Designing a minibinder for a Psychrobacter TetR-like protein

A tyrosine on one of the target's helices offers a binder both an aromatic ring to lean on and a hydroxyl group for hydrogen bonding. It belongs to the Tetracyclin repressor-like C-terminal domain-containing protein from Psychrobacter, in a largely helical site that mixes hydrophobic and charged side chains. The starting binder has 85 residues and four helices.

Target sequence: MSAQQKLYDYFQNWYDTQQNGCDHDKCLVVKLSAEVADISETMRKALDTGYQQTTMWLAEQIKAGWIDGSVPRHDNISAESMAKRWYFAWLGASLMAKISQTNTPLAEIWQMTTTQMGR

Starting binder sequence: SSSSSSSSSRRRRRLDAIAERALSWADALIDAYEESGSKSPRLARRIARLERQYDRVERNGNDEEDVEALADMLNSPSSAMARDL

Modelled complex:
Amino acid sequence: MSAQQKLYDYFQNWYDTQQNGCDHDKCLVVKLSAEVADISETMRKALDTGYQQTTMWLAEQIKAGWIDGSVPRHDNISAESMAKRWYFAWLGASLMAKISQTNTPLAEIWQMTTTQMGR
Amino acid sequence: SSSSSSSSSRRRRRLDAIAERALSWADALIDAYEESGSKSPRLARRIARLERQYDRVERNGNDEEDVEALADMLNSPSSAMARDL
Repeated sequence: MSAQQKLYDYFQNWYDTQQNGCDHDKCLVVKLSAEVADISETMRKALDTGYQQTTMWLAEQIKAGWIDGSVPRHDNISAESMAKRWYFAWLGASLMAKISQTNTPLAEIWQMTTTQMGR
Repeated sequence: SSSSSSSSSRRRRRLDAIAERALSWADALIDAYEESGSKSPRLARRIARLERQYDRVERNGNDEEDVEALADMLNSPSSAMARDL
């Protein structure tokens, strides 16, 4: 499976999970992020560590996609920076989708992400 | 000799590594919640759900569906990695 397909599948799963209303056992981290940043420094740090690990995995797939030719390279943007931009946008879009009770924020970021990964 | 036996062992080891990553993050969140002393009933319910899924993954020996469900709770790449195996 190409690196682009791995990236596509990751964000498609996020889109599908959030679109289905993030039933009780799904999207927990998005819900925790909204609730815990002001409550617990220990929980904030645990979330931040997991976020960093996730963006590292995304950056690894972007780099692999540059090597296998499935992901276009963008001048002067590191794989780490692009991974963070995508991840932050998806978190923000997830929050805004909950607030607006619509898919629209996720649909916007989905189109941006698929375009930038070469889809 | 068949490569499917070797491929199956490699797949199992990859699934176990994915599970370990998701379990480690879940454990850190559960431990952090306990250390926080928070009295929020909503947070307690969310952490209890996380604990139940954590226990299910361990009880069922890192079953792929259970690992996928845990990863979905965390928005972890572990779910995508498991599907790619």

All structures and changes in binding described here are computed, and none has been checked by measurement. Each design makes replacements in the working design, meaning the best binder so far, and is compared with it.

What does D84E do? The binder's Asp84, in helix 4, rests against the target's Met1, close to the like charge of its Asp9.

Result: Predicted binding is about the same, and the replacement is not kept. Glu84 loses the Met1 contact and stays near Asp9, so any repulsion probably persists.

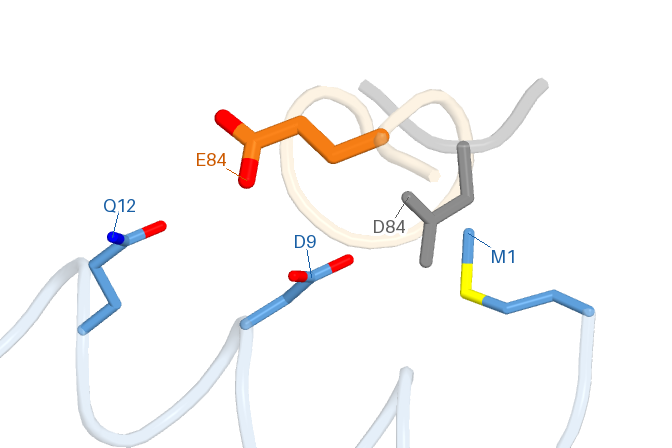
D84E near target Met1, Asp9 and Gln12, with the old binder laid onto the new pose (old side chain gray, new one orange, target residues blue). Only one of the repeated predictions is pictured each time, with dashes for its possible hydrogen bonds; a bond that most other predictions lack is treated as absent in the text.

What follows from S8A, in helix 1, where the binder's Ser8 makes no lasting contact with the target?

Result: Predicted binding hardly moves, so serine stays. Ala8 is no more involved in the interface, although binder Asp84 gains a salt bridge to target Lys6.

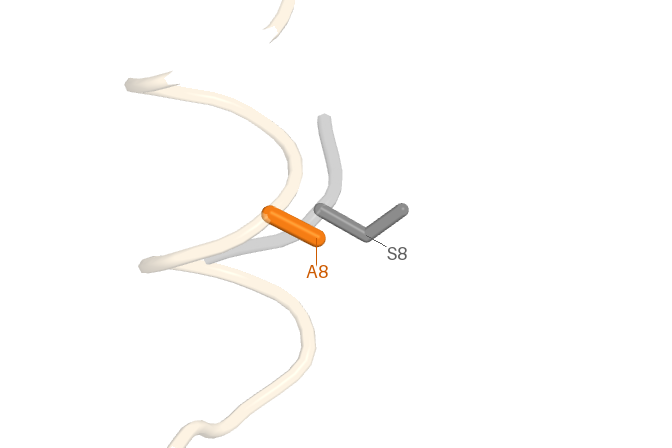
S8A, with no target residue near enough to be drawn.

How does P77Y fare? The binder's Pro77, in helix 4, nestles against the target's Tyr10, Thr54 and Trp57.

Result: Predicted binding is weaker, and proline is retained. The variant cannot be placed reliably on the target. A compact proline ring may fit beside these aromatic residues where a bulky tyrosine cannot.

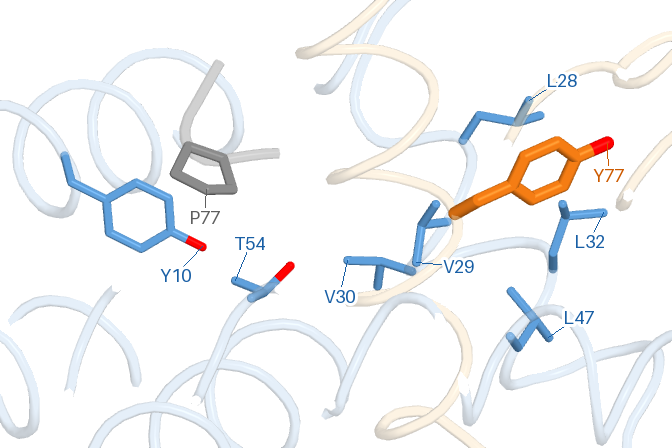
P77Y laid onto the earlier pose, with target residues including Tyr10, Val29 and Thr54.

What happens with A32M, R49Y and M81L together? The binder's Ala32 (helix 1) touches target Thr42 and Met43, its Arg49 (helix 2) target His24, and its Met81 (helix 4) target Trp57.

Result: The set gives weaker predicted binding and is dropped. No dependable pose emerges, and the loss cannot be assigned to any one replacement.

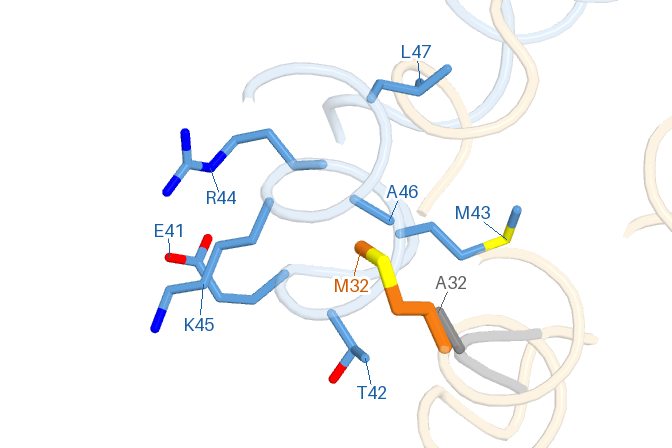
A32M laid onto the earlier pose, near target Thr42, Met43 and Ala46.

What about A28S, L74E and P77E? The binder's Ala28 (helix 1) grazes target Ala46, its Leu74 (helix 3) lies against target Val29, and its Pro77 meets target Tyr10, Thr54 and Trp57.

Result: Binding is predicted to be weaker, so none is kept. The pose is uncertain. Putting carboxylates against largely nonpolar surface is a plausible cost, though the replacements are not tested separately.

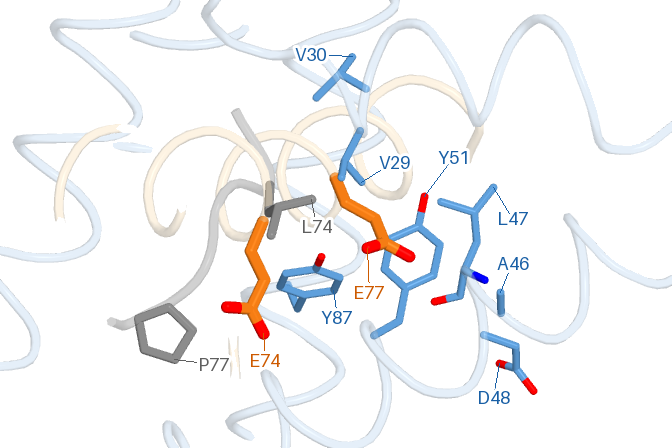
P77E and L74E laid onto the earlier pose, near target Val29, Val30, Leu47 and Tyr87.

How does A32V do alone, at the binder alanine that faces the target's Thr42 and Met43?

Result: Predicted binding weakens, and alanine stays. The binder finds no trustworthy placement. Valine is also nonpolar, which suggests that its branched bulk is the difficulty.

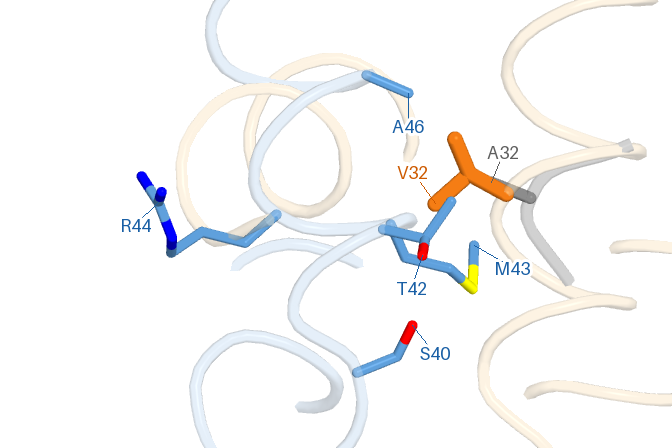
A32V laid onto the earlier pose, beside target Thr42, Met43 and Ala46.

What comes of W25F, Y33H and D84A? In binder helix 1, Trp25 touches target Val29 and Gly50 and hydrogen bonds to the backbone of target Ala46. The binder's Tyr33 leans on target Met43, and its Asp84 sits by target Met1 and Asp9.

Result: Predicted binding is essentially unchanged, and the set is not adopted. Phe25 lacks the hydrogen bond but meets target Val29, Leu47 and Gly50. His33 only brushes Met43, and Ala84 has no regular partner. Gains and losses may cancel.

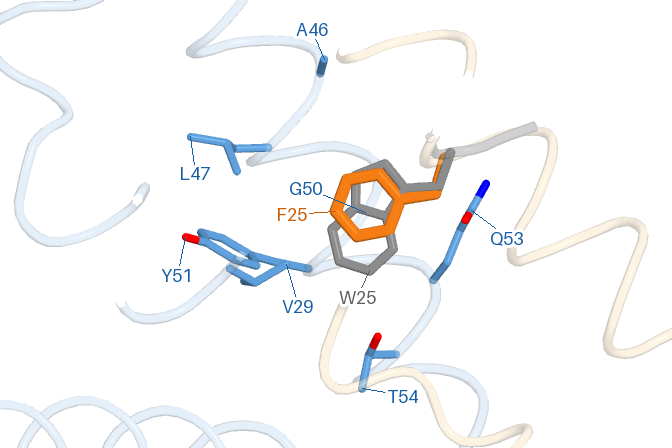
W25F among target residues including Val29, Ala46, Leu47 and Gly50.

What is the effect of E35D, where the binder's Glu35, in helix 1, just reaches the target's Thr42?

Result: Predicted binding stays level, and glutamate remains. The shorter aspartate gives up a contact that probably matters little. Elsewhere, binder Arg49 hydrogen bonds to the backbone of target His24, and binder Asp84 touches target Lys6.

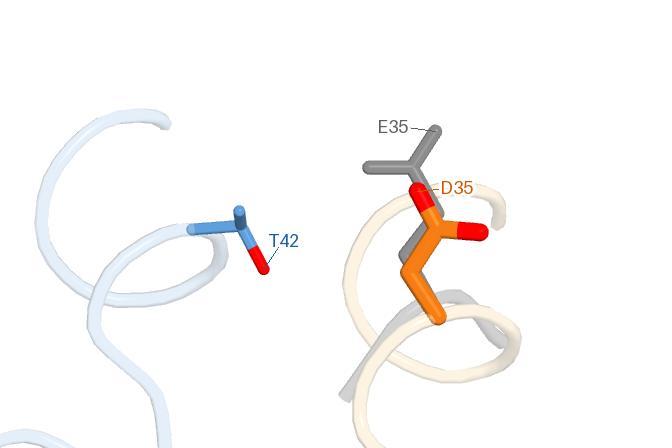
The binder's E35D beside target Thr42.

How do W25T, L29F and R83L fare? The binder's Trp25 engages target Val29, Ala46 and Gly50, its Leu29 (helix 1) rests on target Ala46 and Leu47, and its Arg83 (helix 4) skims target Asn13.

Result: Weaker binding is predicted, and the design is set aside. It has no reliable pose. Losing the large ring at 25 or crowding position 29 could be responsible, but the effects cannot be separated.

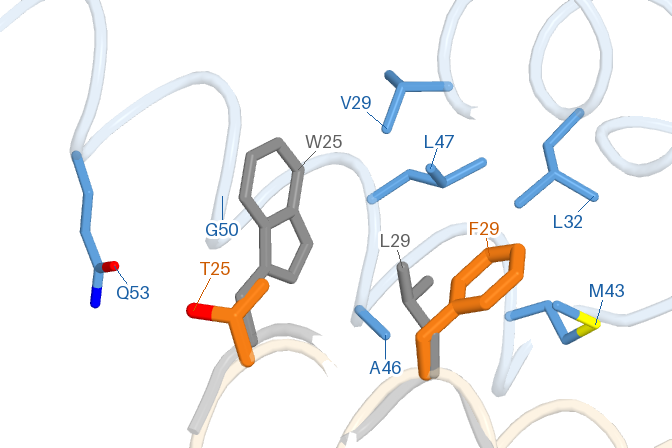
L29F and W25T laid onto the earlier pose, near target Val29, Met43, Ala46 and Leu47.

What does L43A do? The binder's Leu43, in helix 2, contacts the target's Val36 and Met43.

Result: Predicted binding is much the same, so the replacement is not kept. Ala43 only grazes target Leu32, Glu35 and Val36. Binder Leu50 leaves target Leu28, while binder Ser38 and Ile47 reach target Ile39 and Leu32, respectively, perhaps compensating.

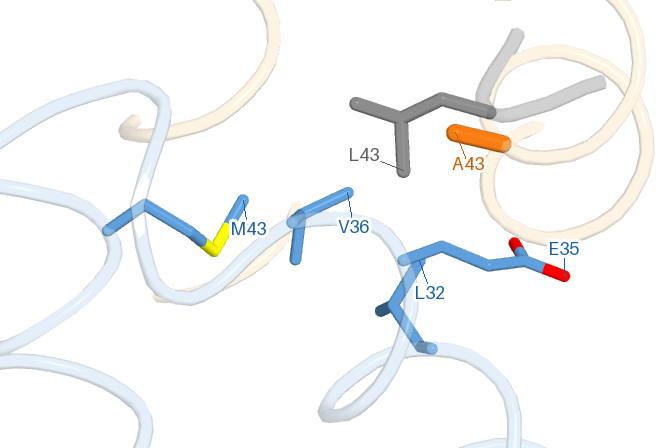
L43A with target Leu32, Glu35, Val36 and Met43.

What happens with L74S, which replaces the helix 3 leucine lying against the target's Val29?

Result: Predicted binding is weaker, and leucine stays. The variant's position on the target is unresolved. A small polar serine probably cannot cover Val29, a reading consistent with the earlier design containing L74E.

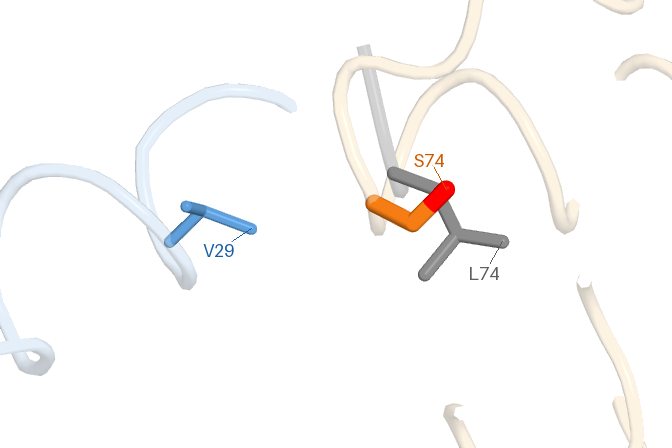
L74S next to target Val29.

How does A32D fare, putting an acid where the binder's Ala32 meets the target's Thr42 and Met43?

Result: The design is discarded, with weaker predicted binding. No firm pose is found. Aspartate adds both size and a charge that would probably be costly to shield from water.

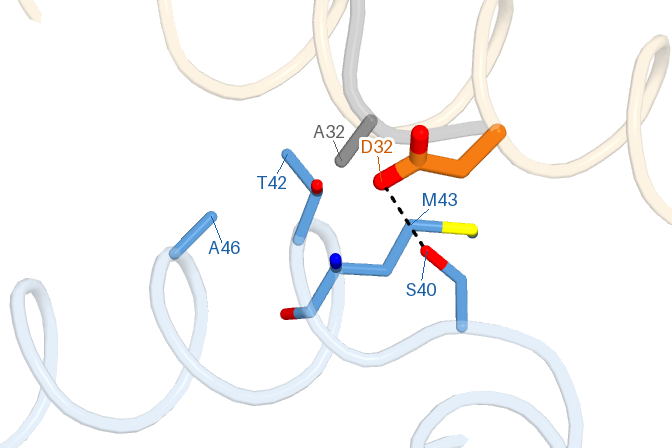
A32D with target Ser40, Thr42, Met43 and Ala46.

And A32N, which offers a neutral amide to the same target pair, Thr42 and Met43?

Result: Predicted binding is again weaker, and alanine is retained. The placement is again uncertain. Since nonpolar, acidic and neutral polar replacements all lose ground, limited room is the simplest inference.

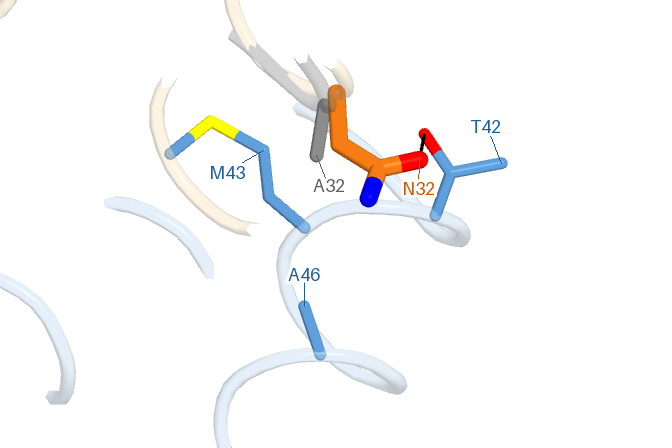
A32N with target Thr42, Met43 and Ala46.

What does D84A do alone, removing the binder carboxylate beside the target's Met1 and Asp9?

Result: Predicted binding is stronger, and this becomes the working design. Ala84 lightly touches target Met1 and Lys6. Binder Tyr33 and Leu43 gain target Ile39, while binder Trp25 loses target Val29. Binder Arg46 trades target Leu28 for Cys27 and no longer sits near the like charge of target Lys31. Relief of repulsion from Asp9 is a likely reason, since glutamate brings no gain. The companion replacements may mask this benefit in the earlier combination.

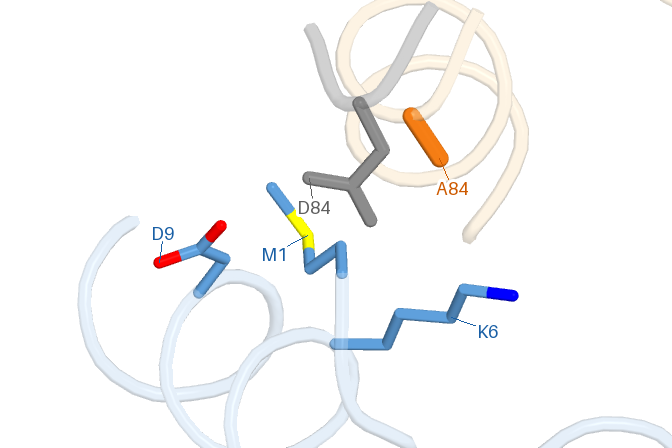
D84A with target Met1, Lys6 and Asp9.

What follows from L43V, now that the binder's Leu43 rests on the target's Ile39?

Result: Binding is predicted to be stronger, and L43V joins D84A in the working design. Val43 fits against target Glu35, Val36 and Ile39. That glutamate also gains a hydrogen bond from binder Ser40 and a salt bridge from binder Arg42, and binder Arg46 regains target Leu28. Valine may let helix 2 settle closer than leucine does, while filling space that alanine leaves empty.

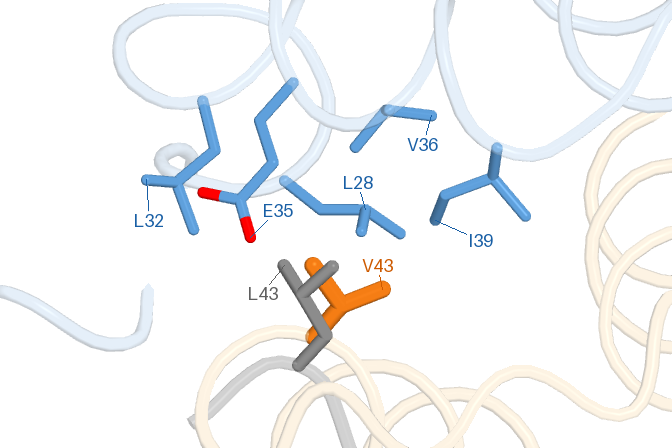
L43V with target Leu28, Leu32, Glu35, Val36 and Ile39.

What comes of R21M, W25F and A82I? The binder's Arg21 (helix 1) brushes target Gln53, its Trp25 touches target Gly50 and hydrogen bonds to the backbone of target Ala46, and its Ala82 (helix 4) has no consistent target contact.

Result: Predicted binding strengthens, and all three are carried forward. Phe25 keeps the Gly50 contact without the hydrogen bond, and neither Met21 nor Ile82 steadily touches the target. Binder Arg83 now lies against target Asn13 and hydrogen bonds to it. These contacts do not reveal which replacement helps.

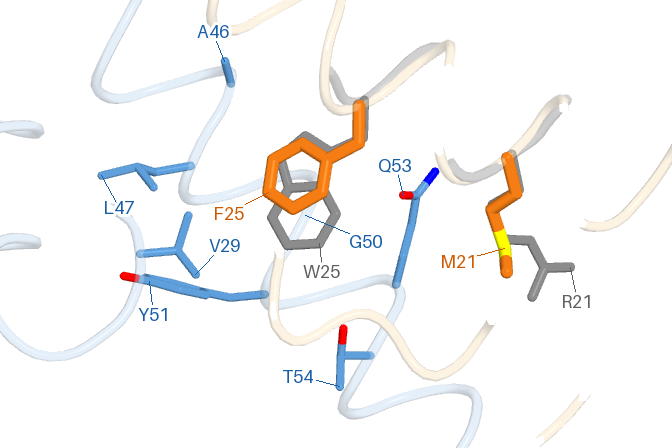
W25F and R21M near target residues including Ala46, Gly50 and Gln53.

How do R49Y, D72L and R83K fare? The binder's Arg49 now hydrogen bonds to the backbone of target Asp23. Its Asp72 (helix 3) and Arg83 both hydrogen bond to target Asn13, and the Asp72 backbone bonds to target Lys26.

Result: Predicted binding is weaker, so the working design stands. Tyr49 meets target His24 and Asp25, Leu72 rests on Asn13, and Lys83 just reaches target Asp9. Helix 1 gains some contacts and loses others, and binder Ser40 loses its bond to target Glu35. The new packing probably fails to repay the lost hydrogen bonds, though no single replacement can be blamed.

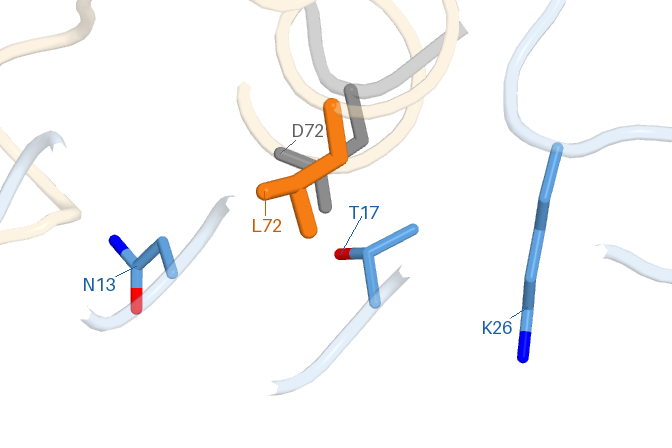
D72L with target Asn13, Thr17 and Lys26.

What is the effect of A32R, where the binder's Ala32 still faces the target's Thr42 and Met43?

Result: Predicted binding is far weaker, and arginine is rejected. No credible pose is obtained. Its long, charged side chain probably finds no room, in line with the other replacements here.

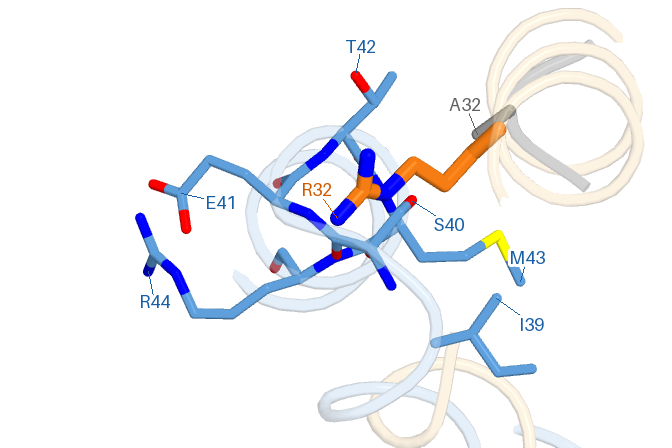
A32R laid onto the earlier pose, near target Ile39, Thr42 and Met43.

What does V43I do, adding a carbon to the binder valine that contacts the target's Glu35, Val36 and Ile39?

Result: Predicted binding weakens, and valine stays. Ile43 keeps only Val36. Binder Ser40 loses its bond to target Glu35 and binder Leu29 leaves target Met43, although binder Arg42 escapes the like charge of target Lys98. The extra bulk may nudge the surfaces apart.

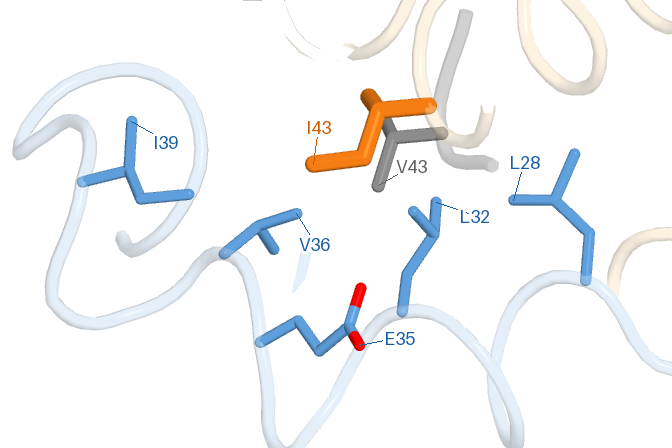
V43I with target Leu28, Leu32, Glu35, Val36 and Ile39.

The best design overall carries R21M, W25F, L43V, A82I and D84A. Its predicted binding is far stronger than that of the starting binder, and its interface is modelled with confidence.

Final binder sequence: SSSSSSSSSRRRRRLDAIAEMALSFADALIDAYEESGSKSPRVARRIARLERQYDRVERNGNDEEDVEALADMLNSPSSAMIRAL

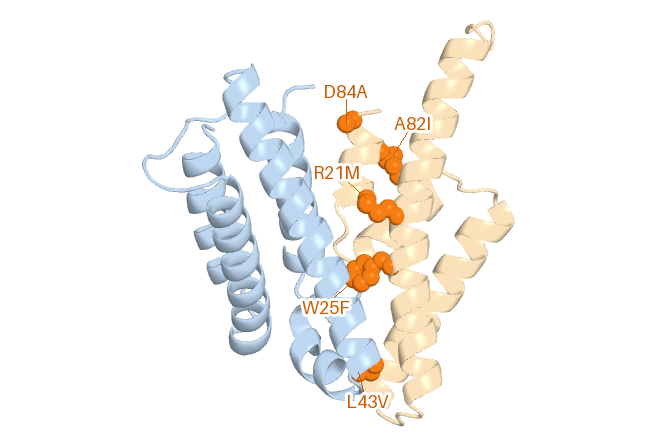
The final complex, with the target pale blue, the binder pale orange and side chains that differ from the start as orange spheres.

What does this target want from a binder? The predictions favor closely fitted nonpolar side chains. On binder helix 1, that means an aromatic ring at 25 over target Gly50, Leu29 and Tyr33 around target Met43, and above all a small alanine at 32. At binder position 43, valine suits target Glu35, Val36 and Ile39 best of the residues tried. Binder Pro77, Ala80 and Met81 cover the patch around target Tyr10 and Trp57. Leucine is preferred to polar residues at binder position 74, although it is not among the final design's main contacts.

Polar contacts complete the modelled interface: binder Ser40 and Arg42 with target Glu35, binder Arg46 and Arg49 with target Asp23, binder Asp72 and Arg83 with target Asn13, and binder Asn75 with target Tyr10 and Tyr87. The predictions favor keeping these partners and placing alanine, rather than an acid, at binder position 84 near target Asp9. They disfavor enlarging the binder's Ala32 or Val43, putting a bulky ring in place of its Pro77, and exchanging its hydrogen-bonding residues at 49, 72 and 83 as a group.